Variants of a minibinder against a Pseudomonas EthD family reductase

The target is an EthD family reductase from Pseudomonas.

Target sequence: MYQIIVLYGVPTDSEAFDQYYKDVHIPLVQKMPHLKSFSVSEGPITIIGGGGPYYRIALLGYEDLKSLEDSQYSSEGMKASMDAANFATGGMTALVMEVKDSLQ

Starting binder sequence: MREISEEELRKHIARFAKSMAEILREEGIELTEEVKEELRSEFKWKFPRLMEFRGFKSLSSDPELMDKIADRFLEKLEEVLAQ

This is the structural model for those sequences.
């Protein structure tokens, strides 16, 4: 299983970020092919140690690397990634990793 | 990390160009010189990241190579739009 984790820094206008993200960006991400899961943080993010601050975190899950690649190369995936420039005024970091469910 | 072969490079350029062509057609955007420059900038930003997902060596460390690859992207984009 693969995940993309998107970390958004504090935007210049948090109300504008929230409205655009909800009304425009989330629908674009929801159209992306091959998503196994899509989760978004709500409310303040508490840093227990190191890093940040972060304003919003999104988690995109994929079954395998090919599904992730096909999603990222799709027109929907490119629209979603290009759309970040319209709201991510505090910057954006994307992390990609393979994950395993360590619960039984 | 590994070096990308010419065959794989061509394949990935084509995938990127086809997806951009779909966007342009869907939005009804003509490929003017201004639009080409915008897409060139987006390609040079995103394409190296897509190659890194596949485990290929970063292309962004060689700006001259990246410019040549961006030229190939724009040529392929024009070809796809002409179909």
């Amino acid at each position: 299983m693969y995940q993309i984790i998107v970390l958004y820094g504090v935007p210049t206008d948090s109300e504008a970020f929230d409205q655009y993200y909800k009304d425009v960006h989330i629908p674009l991400v929801q159209k992306m092919p091959h998503l196994k899961s899509f989760s978004v943080s709500e409310g303040p993010i508490t840093i227990i140690g190191g890093g940040g601050p972060y304003y919003r975190i999104a988690l995109l899950g994929y079954e395998d690397l090919k599904s992730l690649e096909d999603s990222q190369y799709s027109s929907e995936g490119m629209k979603a990634s290009m759309d970040a420039a319209n709201f991510a005024t505090g910057g954006m970091t994307a992390l990609v990793m393979e994950v395993k469910d360590s619960l039984q | 990390m590994r070096e990308i072969s010419e065959e794989e490079l061509r394949k990935h350029i084509a995938r990127f160009a086809k997806s951009m062509a779909e966007i342009l057609r869907e939005e009804g955007i003509e490929l003017t010189e201004e639009v080409k420059e915008e897409l060139r900038s987006e390609f040079k930003w995103k394409f190296p990241r897509l190659m890194e997902f596949r485990g290929f060596k970063s292309l962004s460390s060689d700006p001259e190579l990246m410019d040549k690859i961006a030229d190939r992207f724009l040529e392929k984009l024009e070809e796809v739009l002409a179909q």

All structures and changes in binding described here come from prediction, not measurement.

The binder's Leu50, in helix 2, rests against target Gln72 and Tyr73, so what does p.Leu50Tyr do? The mutant ranks lower, and the starting design remains the reference. Tyr50 cannot be placed with confidence, so its contacts offer no explanation, though the site may lack room for an aromatic ring.

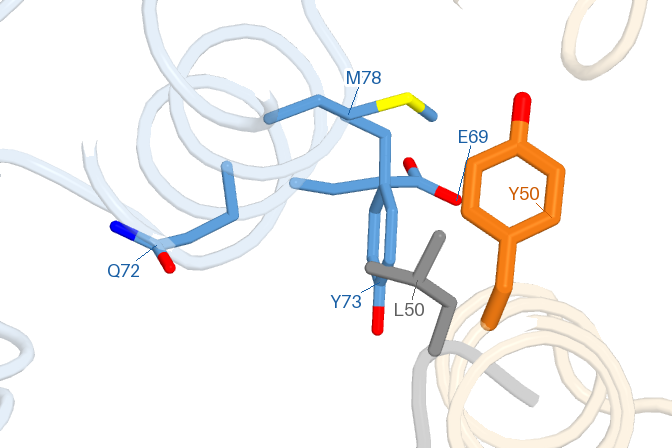
Close-up of p.Leu50Tyr, with the old side chain in gray, the new one in orange, and target Glu69, Gln72, Tyr73 and Met78 in blue. Here and below, any dashes link polar atoms that lie close in one sampled model; a bond that most other predictions lack is treated as absent in the text.

What about p.Glu42Phe, replacing a helix 2 glutamate that touches target Met82? The predicted gain is large, and this mutant becomes the reference. Phe42 lies against target Met78, Ser81 and Met82, and binder Ile23 now reaches Met82 too. Two methionines probably make better neighbors for a broad, nonpolar ring than for a carboxylate.

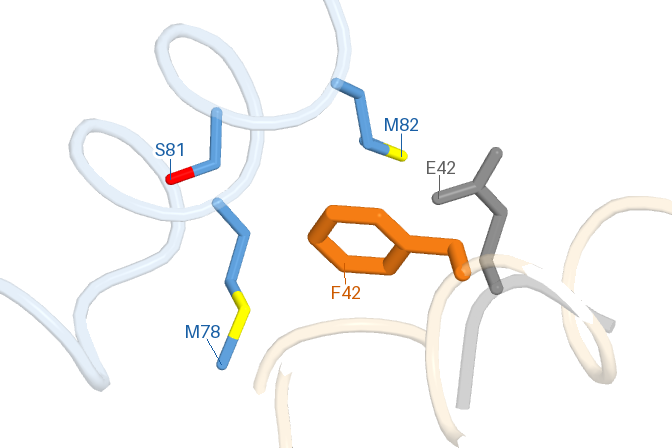
The p.Glu42Phe site with target Met78, Ser81 and Met82.

One turn along, binder Lys46 hydrogen bonds to target Gln72 and Ser81. How does p.Lys46Gln fare? It ranks worse and is set aside. Gln46 only grazes those two partners, which suggests that the shorter side chain, though polar, lacks the reach to bond with them.

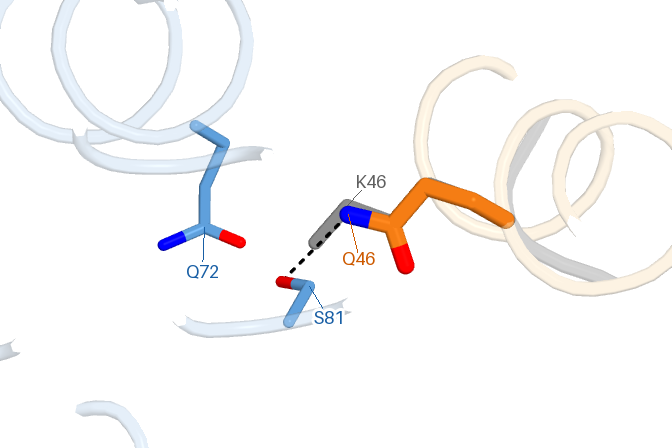
Target Gln72 and Ser81 beside p.Lys46Gln.

Binder Arg49, also in helix 2, has no consistent contact with the target. Does p.Arg49Phe make a difference? It ranks higher and joins Phe42 in the reference. The ring meets Ile4, Ala94 and Val96 on the target's strands, as well as its Gln72, while binder Phe53 gains contact with target Leu65 and Glu69. Covering a largely hydrophobic patch is the likely benefit.

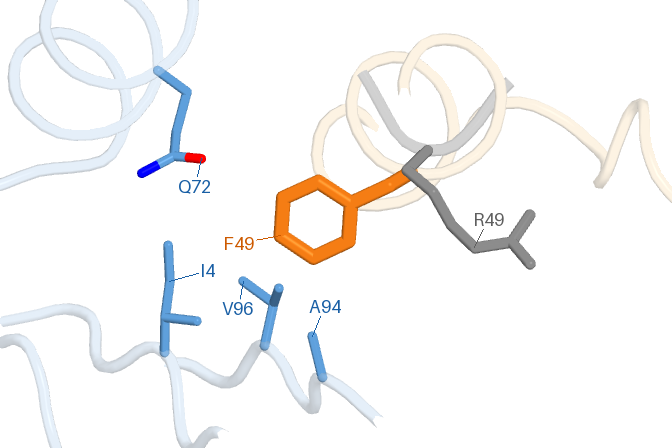
The p.Arg49Phe site with target Ile4, Gln72, Ala94 and Val96.

In helix 1, binder Ile23 sits among target Ser75, Lys79 and Met82. What follows from p.Ile23Asn? A predicted loss, so the isoleucine stays. Asn23 hydrogen bonds to the backbone of target Ser75 but leaves the other two, and binder Glu26 loses its salt bridge to target Lys79. The new bond apparently does not repay the lost packing.

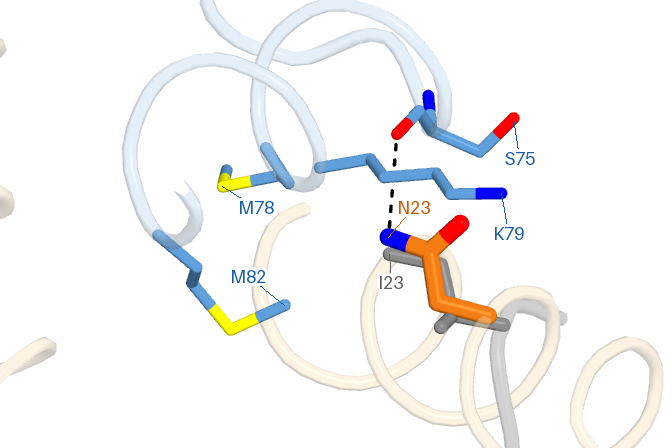
Target Ser75, Met78, Lys79 and Met82 around p.Ile23Asn.

Binder Arg15, earlier in helix 1, forms salt bridges with target Glu69 and Asp70 and leans on target Tyr73. Where does p.Arg15Trp rank? Far lower than the reference. Trp15 touches target Tyr73 and Met78, but the bridges vanish, and binder His12 and Phe16 both lose that tyrosine. The bulky indole seems to disturb its neighbors as well as removing the charge.

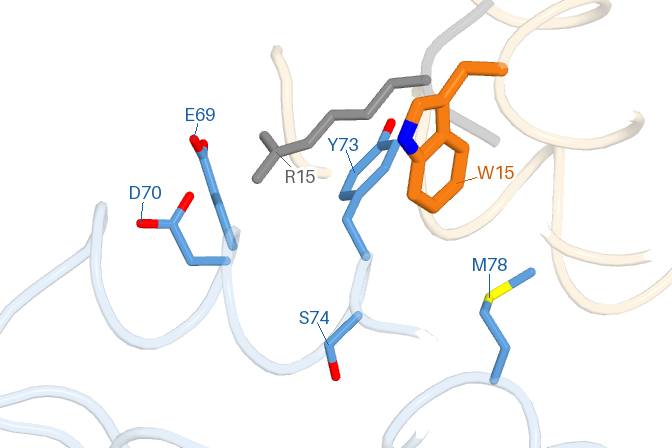
The p.Arg15Trp site with target Glu69, Asp70, Tyr73 and Met78.

And if the same bridging arginine becomes a compact ring, in p.Arg15Pro? This mutant also ranks far worse. Pro15 still touches target Tyr73 but cannot pair with either acid. Proline also lacks a backbone amide hydrogen, so it may strain helix 1.

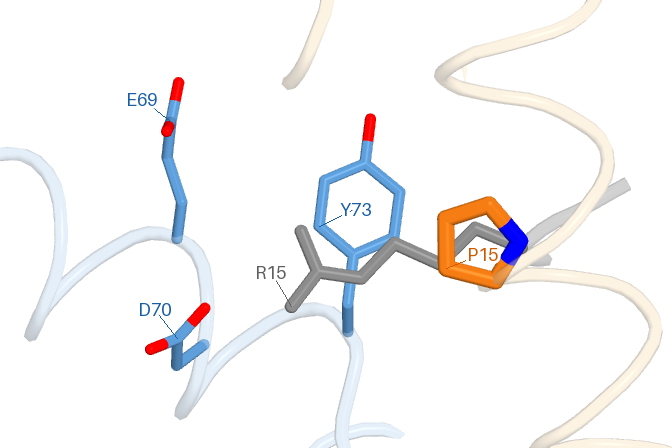
Target Glu69, Asp70 and Tyr73 near p.Arg15Pro.

On that same helix, binder Glu22 brushes target Ser75, while binder Glu27 forms a salt bridge with target Lys79. What comes of p.Glu22Gln + p.Glu27Asn? The pair ranks lower, and neither is kept. Gln22 hydrogen bonds to the serine, but Asn27 hardly reaches the lysine, and binder Ile23 loses target Met82. Giving up the bridge with little in its place may be the cost, although the two mutations cannot be judged separately.

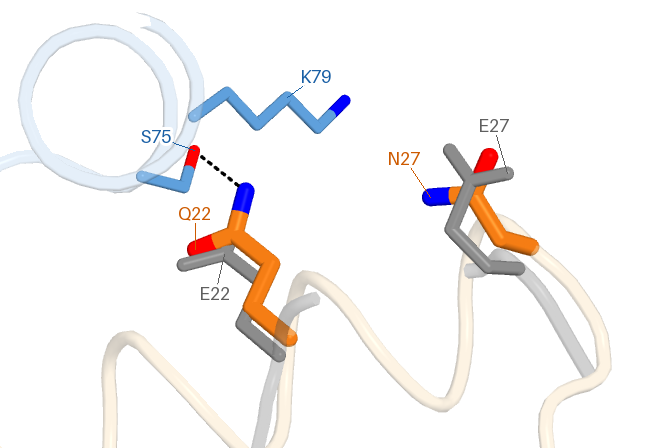
The p.Glu22Gln + p.Glu27Asn sites with target Ser75 and Lys79.

Binder Arg15 and Leu50 both touch target Tyr73, with the arginine also bridging to target Glu69 and Asp70. How does p.Arg15Lys + p.Leu50Trp compare? It brings a large predicted loss. Lys15 retains only the tyrosine. Trp50 touches target Leu68, Gln72 and Tyr73, but binder Phe42 loses target Met78 and binder Phe49 loses target Gln72. Missing bridges and crowding could both contribute.

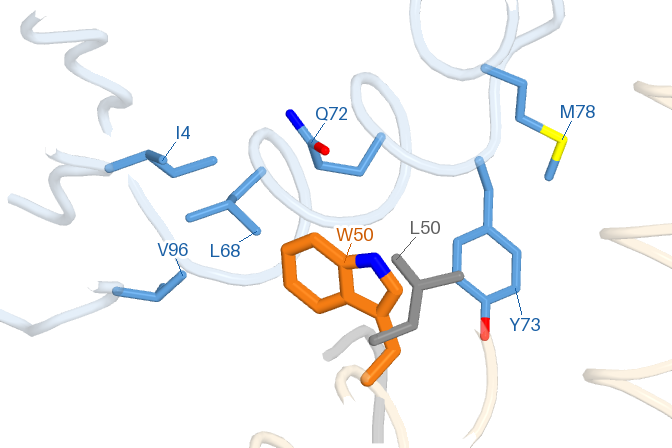
The p.Leu50Trp site with target Leu68, Gln72, Tyr73 and their neighbors.

Suppose a branched, nonpolar side chain takes the arginine's place beside target Glu69, Asp70 and Tyr73: what does p.Arg15Ile give? It ranks far lower, leaving the reference unchanged. Ile15 keeps the tyrosine contact without the salt bridges, so hydrophobic contact alone appears insufficient next to these acids.

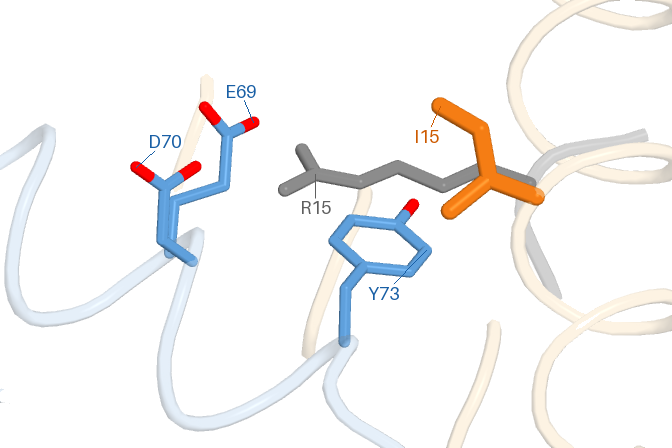
Target Glu69, Asp70 and Tyr73 around p.Arg15Ile.

Next door, binder Phe16 nestles against target Tyr73 and Met78. What is the effect of p.Phe16His? The mutant ranks worse and is dropped. His16 holds on to the methionine but not the tyrosine, probably because a smaller, more polar ring fills the space between them less well.

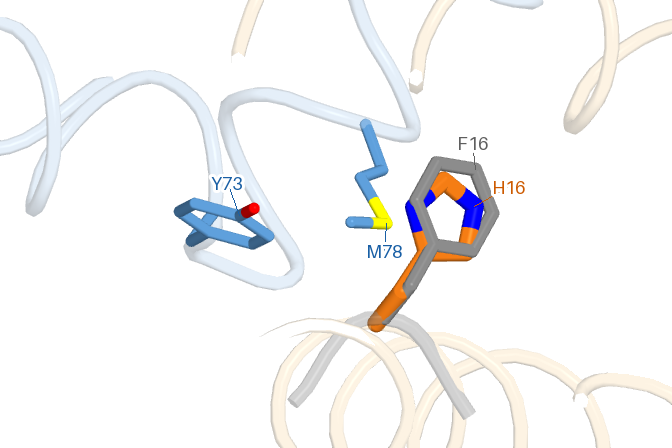
The p.Phe16His site with target Tyr73 and Met78.

What happens with p.Arg15Lys alone, which keeps a positive charge where arginine pairs with target Glu69 and Asp70? There is a predicted loss, though a milder one than with the other replacements here, and Arg15 stays. Lys15 touches target Tyr73 but forms neither bridge, suggesting that charge helps while arginine's reach and forked tip matter too. The larger loss in the earlier double mutant implies that Trp50 carries its own cost.

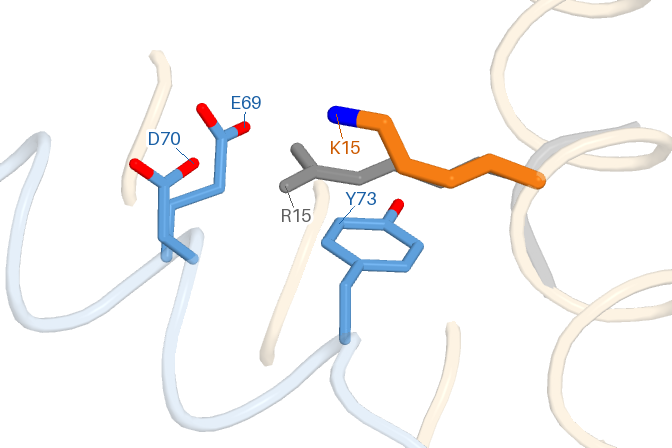
Target Glu69, Asp70 and Tyr73 beside p.Arg15Lys.

Binder Phe42 spans target Met78, Ser81 and Met82. How does a smaller hydrophobic residue do, in p.Phe42Val? It ranks far worse, so the ring is retained. Val42 reaches only target Met82, which binder Ile23 no longer touches. This position evidently needs size as well as nonpolar character.

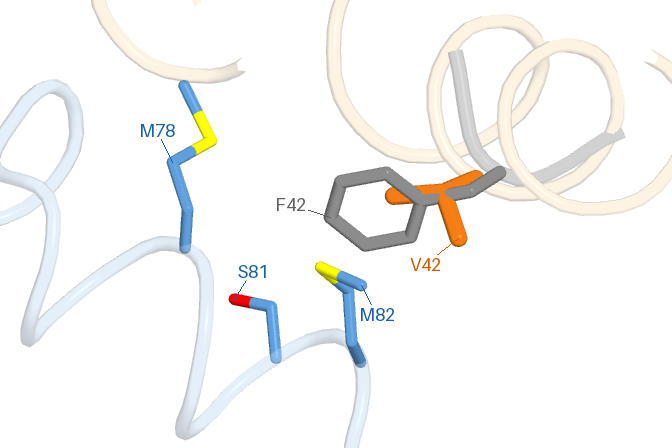
The p.Phe42Val site with target Met78, Ser81 and Met82.

Binder Glu27 pairs with target Lys79, and binder Phe53, in helix 2, contacts target Leu65, Leu68, Glu69 and Val96. Which way does p.Glu27Trp + p.Phe53Ile go? It ranks better, and both mutations enter the reference. Trp27 trades the salt bridge for packing against target Lys79 and Met82, while Ile53 keeps only target Glu69 and Val96. The indole may extend the nonpolar cover over the methionine, but neither mutation is tested alone, so the gain belongs to the pair.

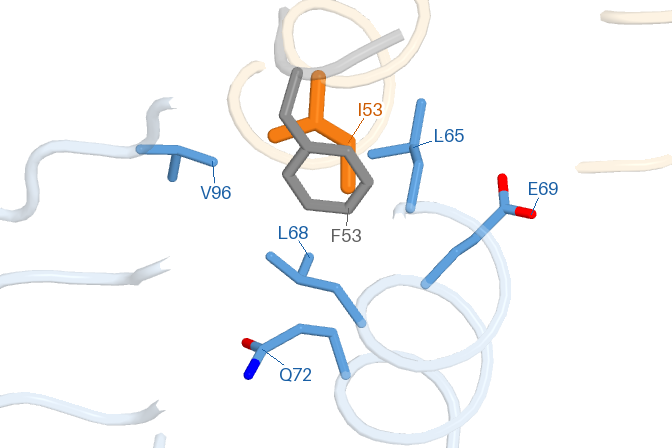
The p.Phe53Ile site with target Leu65, Leu68, Glu69, Gln72 and Val96.

Binder Phe16 touches target Tyr73 and Met78, and binder Ser19 hydrogen bonds to that tyrosine's backbone. What results when both grow, in p.Phe16Trp + p.Ser19Leu? The ranking is essentially unchanged, and the reference stands. Trp16 keeps both partners and Leu19 meets target Tyr73, Ser75 and Met78, but the backbone bond goes, as do binder Arg15's salt bridges and binder Glu22's hydrogen bond to target Ser75. Added packing may roughly offset the lost polar contacts.

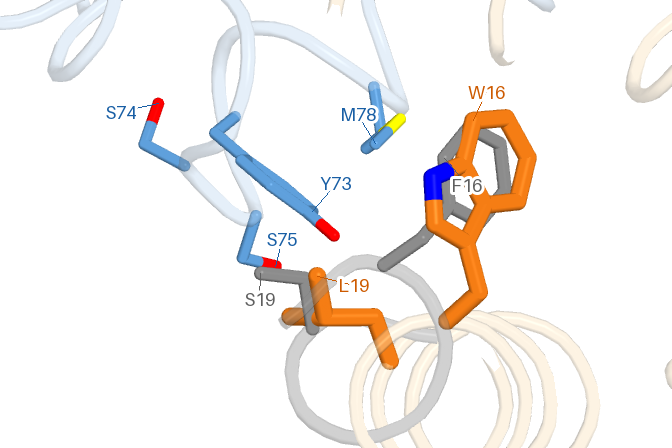
Target Tyr73, Ser74, Ser75 and Met78 around p.Phe16Trp + p.Ser19Leu.

Binder Arg54, in helix 2, lies along target Glu69 and forms a salt bridge with it. Where does p.Arg54Tyr land? It ranks lower and is not kept. Tyr54 hydrogen bonds to the glutamate and touches target Leu65, while binder Phe49 gains target Ala94 but loses target Gln72. A neutral hydroxyl is probably a poorer partner for this acid than a positive charge.

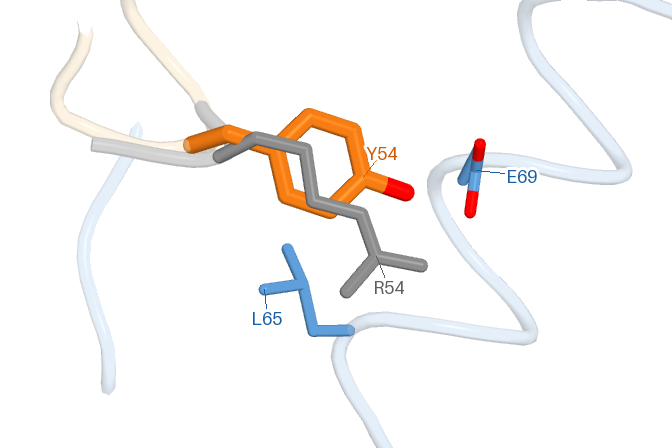
The p.Arg54Tyr site with target Leu65 and Glu69.

The best design overall carries p.Glu27Trp + p.Glu42Phe + p.Arg49Phe + p.Phe53Ile. It ranks far higher than the start, and its interface is predicted with confidence.

Final binder sequence: MREISEEELRKHIARFAKSMAEILREWGIELTEEVKEELRSFFKWKFPFLMEIRGFKSLSSDPELMDKIADRFLEKLEEVLAQ

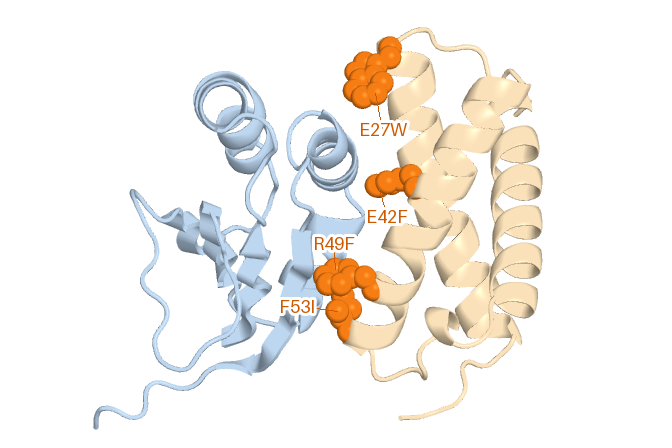
The whole final complex, with the target in pale blue, the binder in pale orange, and side chains that differ from the start as orange spheres.

What, then, does this target want from a binder? The predictions favor nonpolar cover over two areas. At target Met78 and Met82, they favor a large ring at binder position 42, supported by hydrophobic Ile23 and by Phe16, which also reaches target Tyr73. Toward the target's strands, around Val96, they favor phenylalanine at binder position 49. Binder Trp27 and Ile53 are favored as a pair, and leucine is preferred to the larger aromatics tried at position 50.

Around this packing, the predictions favor long, positively charged side chains on the binder: Arg15 facing target Glu69 and Asp70, Arg54 facing target Glu69, and Lys46 reaching target Gln72 and Ser81. They argue against shortening or neutralizing those three, shrinking the ring at position 42, or putting polar residues at positions 16 and 23.